Fitting a nanobody to ribosomal protein eS24

This site on eS24, a small ribosomal subunit protein from Methanothermobacter, mixes chemistries that are awkward to satisfy together. Acidic side chains need polar partners, while nearby methionine and leucines prefer to be shielded from water.

The target: MEIKITDEKENPLLSRTEIKFECLYHGEPTPKILEVKKKLVAMLNSDKDLLVVDALKPYFGEGKAKGYAKLYQDKKALEEIEQKHVIEKNLEEKMETEGEE

The starting nanobody: QVQLQESGGGLVQAGGSLRLSCAASGISLSDYNVAWYRQTPGKQRERIAIIYSNGYTNYVDSVKGRFTISRDDAKNTMYLQMNSLIPEDTAVYYCNLQRYSRGRREFFWGRGTQVTVSS

All structures and binding effects here are computed, and none has been tested experimentally. Numbering runs sequentially along each chain, with no antibody scheme. Mutations are always in the binder, and each mutant is compared with the baseline, the best design so far.

What does I50F/R104G do to affinity? I50 in CDR2 grazes the target's E8, and R104 in CDR3 brushes its L50, Q73 and D74. Predicted affinity falls, and no reliable pose emerges. Added bulk or a lost positive charge could be responsible.

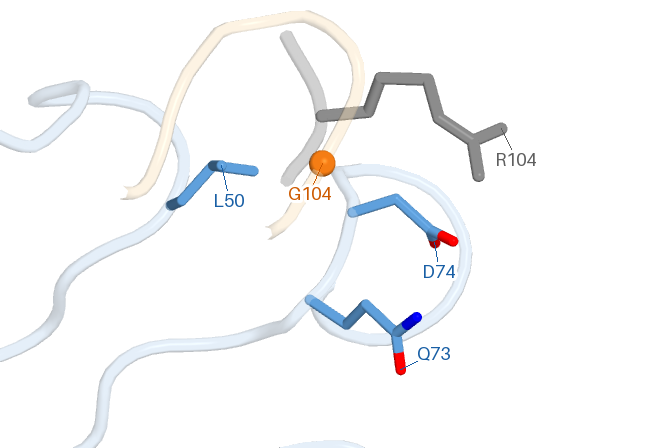
R104G near the target's L50, Q73 and D74, with the old side chain gray, the new one orange and target residues blue. Here and below, any dashes link polar atoms that lie close in one sampled model; the text counts only contacts that most of the models share.

Does the binder do better with I50Y/Y52E? Beside I50, Y52 hydrogen-bonds to the target's E8 and rests against E8 and L44. No, binding is predicted to be worse, with no convincing pose. The new glutamate may repel E8, though the added ring is also suspect.

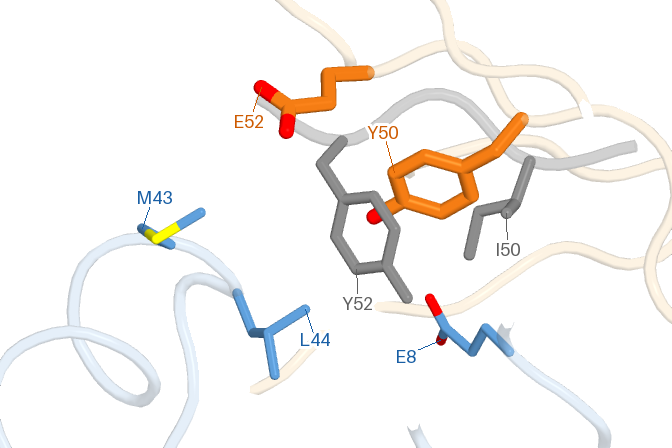
I50Y/Y52E with the target's E8, M43 and L44.

Is N33T/N58E beneficial? N33 in CDR1 hydrogen-bonds to the backbone of the target's L44, while N58 in CDR2 lies against E8. The pair is predicted to be detrimental and leaves the pose uncertain. Again, an acid beside E8 is a plausible cause.

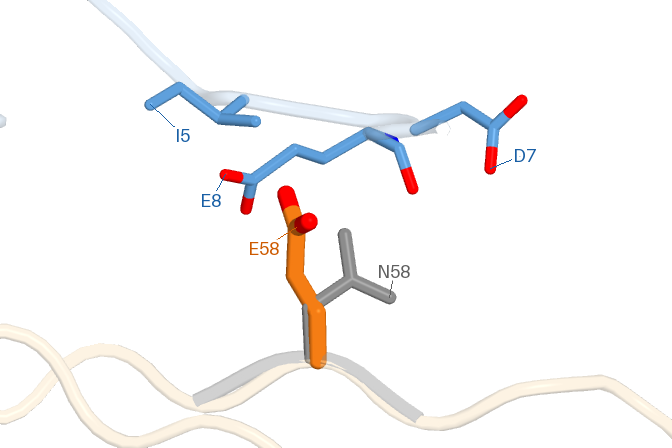
N58E, laid onto the baseline pose, with the target's I5, D7 and E8.

Does I50H raise, lower or preserve binding? This time only the isoleucine skimming the target's E8 changes. It lowers predicted binding, without a dependable pose. Every ring tried here has accompanied a loss, suggesting that the position lacks room for one.

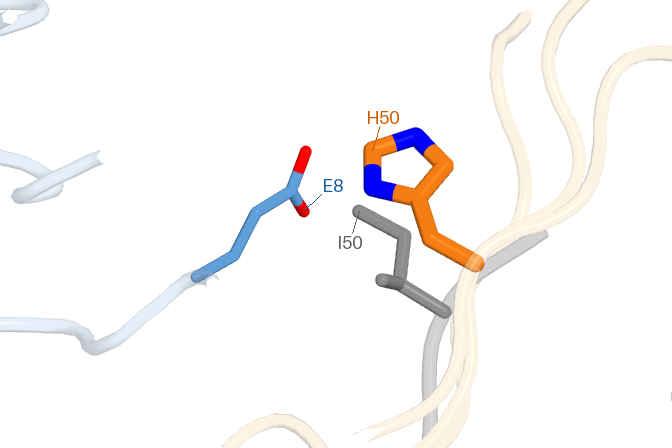
I50H beside the target's E8.

Say we introduce G103R/R105N in CDR3: gain, loss or no change? G103 lightly contacts the target's D47, L50, D74 and K75. R105 forms a salt bridge with E10 and hydrogen-bonds to T17 and Q73. The prediction is a loss, with no settled pose. Asparagine cannot replace that salt bridge, and arginine at 103 may crowd the loop.

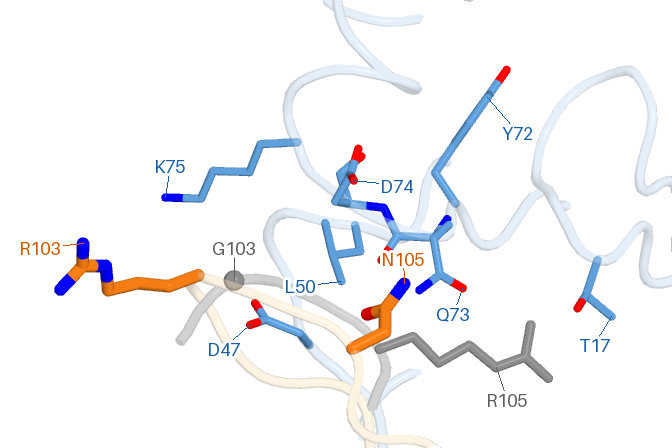
G103R/R105N, laid onto the baseline pose, with the target's T17, D47, L50 and Y72 through K75.

What does Y56L do to affinity? This CDR2 tyrosine leans on the target's I5. Predicted affinity stays about the same, so the baseline stands. Leucine touches M43 instead, apparently trading one hydrophobic contact for another.

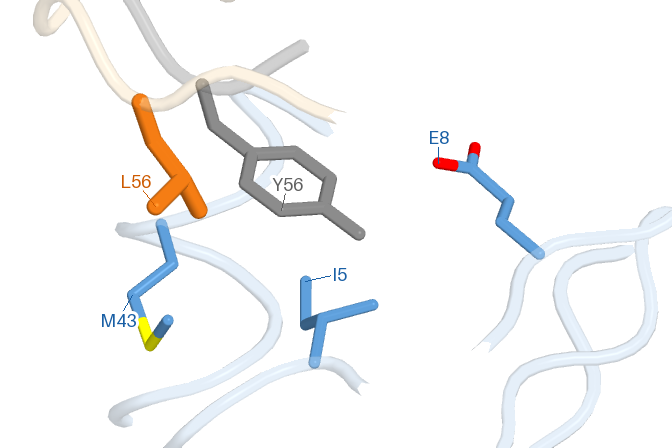
Y56L among the target's I5, E8 and M43.

Is binding better with D31T/S53A? D31 in CDR1 and S53 in CDR2 both just reach the target's N45. Yes, it is predicted to be better, and this becomes the baseline. T31 remains peripheral, but A53 nestles against N45, and the binder's N33 now contacts and hydrogen-bonds to it. A closer fit around N45 probably helps, though neither mutation can be credited alone.

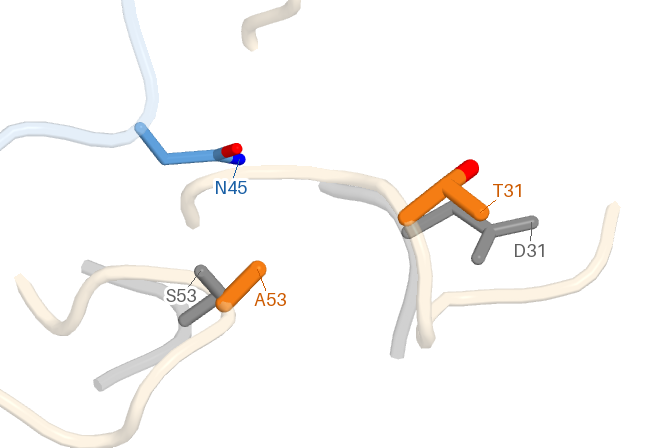
D31T/S53A around the target's N45.

Can Y52L/G103Y be called beneficial? Y52 bonds to the target's E8 and covers L44, while G103 makes a backbone-to-backbone hydrogen bond with K75. No, predicted binding is far worse, and no credible pose is found. A large ring replacing a glycine so close to the target may disrupt CDR3.

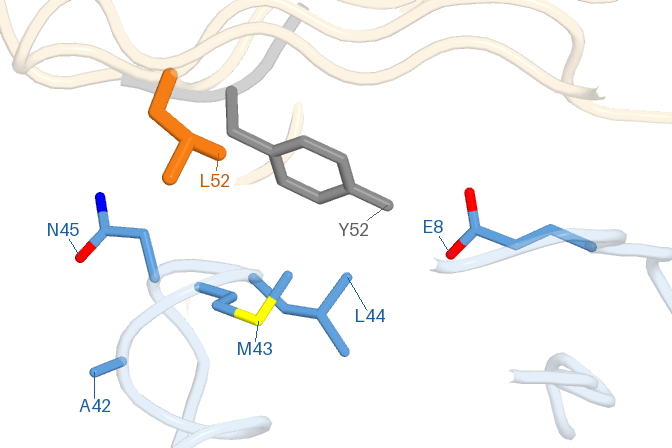
Y52L with the target's E8 and A42 through N45.

Will N54S raise, lower or preserve binding? N54 in CDR2 hydrogen-bonds to the backbone of the target's A42 and M43. It raises predicted binding and is kept. Serine retains the M43 bond and sits snugly against that residue. The binder's Y100 gains contact with N45, while its R47 loses packing against E8. The shorter side chain likely lets the loop settle closer to the helix.

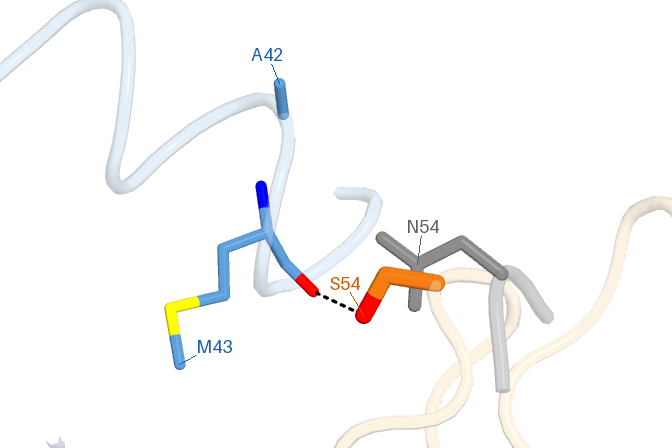
N54S beside the target's A42 and M43.

Suppose we add Y56E/N58R: gain, loss or neither? Y56 lies across the target's I5 and M43, and N58 against E8. A large loss is predicted, with no trustworthy pose. Arginine might seem to suit E8, but it may be too long, and glutamate is a poor partner for the greasy I5 and M43.

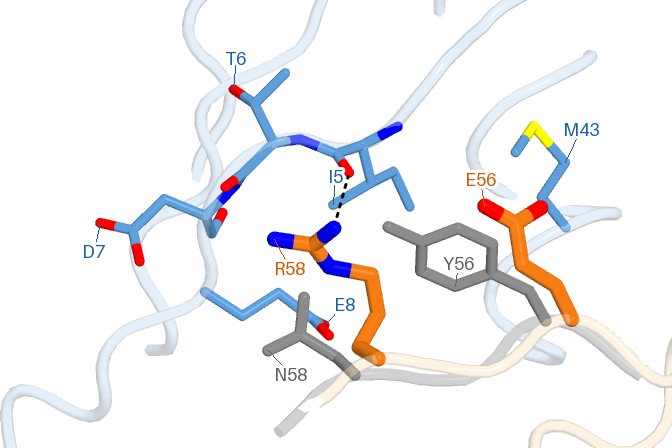
Y56E/N58R with the target's I5 through E8 and M43.

How does T31D/N33A affect affinity? T31's backbone bonds to the target's N45, and N33 bonds to both N45 and the L44 backbone. Predicted affinity drops. Neither new residue holds a steady contact, and the binder's A53 and Y100 stop packing against N45, although A53 gains a backbone bond to it. This baseline seems to depend on its grip around N45.

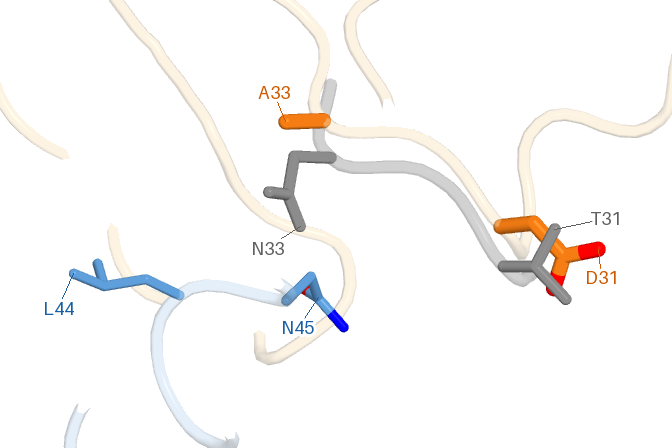
T31D/N33A near the target's L44 and N45.

Does Y52I/N58T improve binding? Both original residues press against the target's E8, with Y52 also bonding to it and touching L44. No, the modeled result is far worse, and the pose shifts. I52 meets L44 and N45, and T58 meets I5. Despite new contacts from the framework, the binder's R47 loses its salt bridge with E10, and T31 and A53 lose their hold on N45. Side chains that branch next to the backbone may fit poorly here.

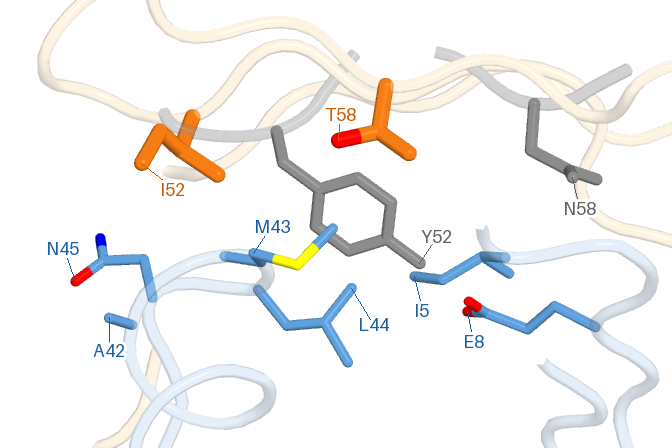
Y52I/N58T with the target's I5, E8 and A42 through N45.

Is N33L beneficial? The asparagine still bonds to the target's N45 and L44 backbone. No, it is predicted to be strongly detrimental, leaving no clear pose. Leucine probably pushes nonpolar bulk against polar groups that it cannot satisfy.

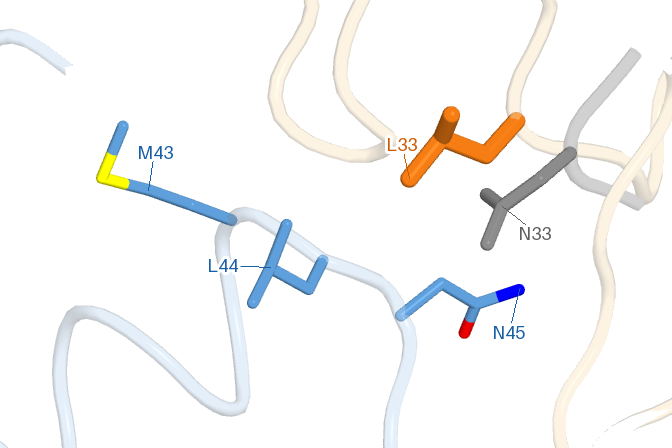
N33L with the target's M43, L44 and N45.

Does Y52L alone raise, lower or preserve binding? The tyrosine bonds to the target's E8 and lies against E8 and L44. It raises predicted binding and joins the baseline. Leucine contacts I5, E8 and L44. In the binder, A53 now reaches L44, S54 bonds backbone-to-backbone with M43, and Y32 meets N45, while N33 gives up its bonds. Better packing appears to outweigh the lost hydrogen bonds. That points to G103Y in the earlier double mutant, although that baseline also lacked N54S.

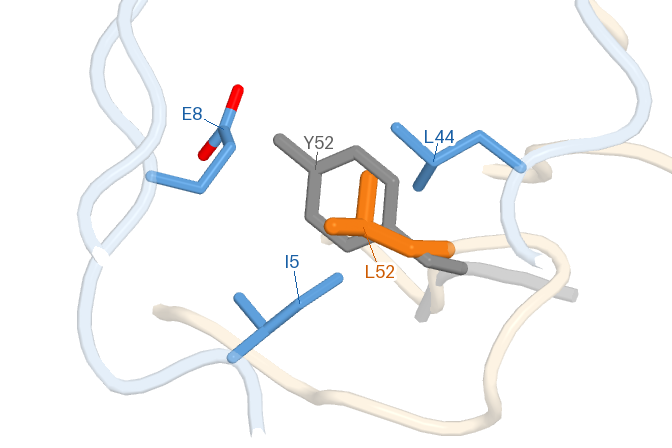
Y52L with the target's I5, E8 and L44, the old binder laid onto the new pose.

Say we make Y32V/N33A: gain, loss or no change? Y32 in CDR1 rests on the target's N45, and N33 now only skims L44. A gain is predicted, and both are kept. Neither new residue makes a lasting contact, so the contacts do not explain it. N33 may have become dispensable once Y52L removed its bonds.

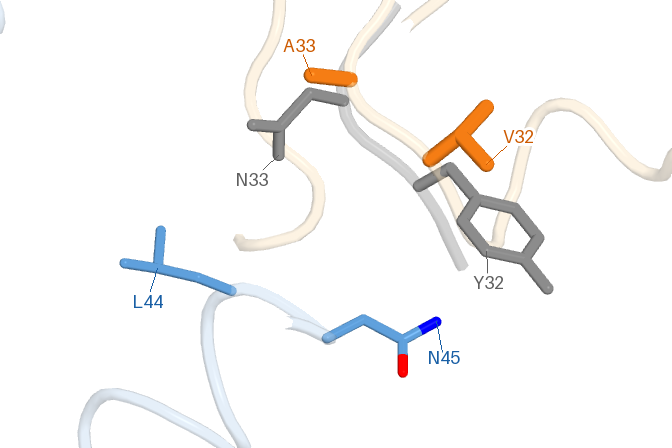
Y32V/N33A near the target's L44 and N45.

What does N58H/F107R do to affinity? N58 now hydrogen-bonds to both the side chain and backbone of the target's E8, while F107 in CDR3 brushes Q73. Predicted affinity falls sharply, and the pose is unresolved. Histidine may not reproduce asparagine's bonding geometry, but F107R could also contribute.

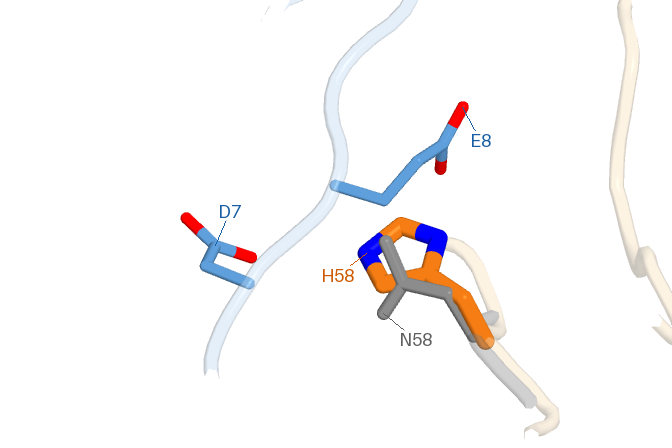
N58H, laid onto the baseline pose, with the target's D7 and E8.

The best design carries D31T/Y32V/N33A/Y52L/S53A/N54S. It has a confidently modeled interface and is predicted to bind far better than the start.

Its sequence: QVQLQESGGGLVQAGGSLRLSCAASGISLSTVAVAWYRQTPGKQRERIAIILASGYTNYVDSVKGRFTISRDDAKNTMYLQMNSLIPEDTAVYYCNLQRYSRGRREFFWGRGTQVTVSS

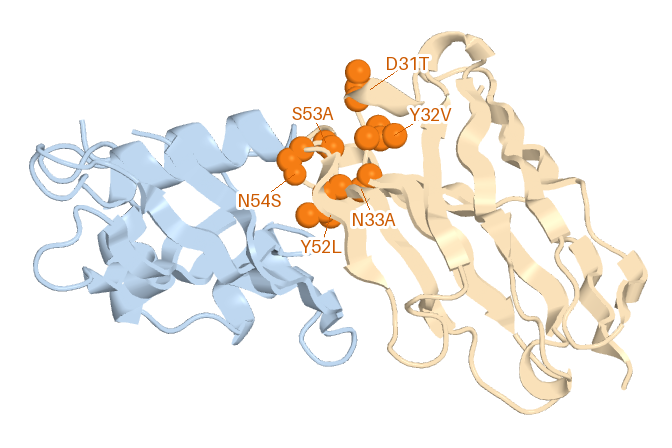
The final complex, with the target pale blue, the binder pale orange and changed side chains as orange spheres.

So what does eS24 want? At its hydrophobic patch, the predictions favor a compact CDR2: leucine at 52 and alanine at 53 against the target's L44, and serine at 54 against M43. The binder's Y56 lines the strand from I5 to E8, though leucine was tolerated there, and its Y100 covers S46, L50 and L71.

The polar groups favor well-placed partners. The binder's R47 and N58 engage E8, its R105 ties together E10, T17 and Q73, and the backbones of its T31 and G103 bond to N45 and D47.

The predictions argue against rings at binder position 50, leucine at 33 and, less certainly because they were tested only in pairs, acids near E8, bulk at 103 and replacements for N58 or R105. Small residues at 32 and 33 are favored with L52 in place, a reminder to judge each mutation alongside its neighbors.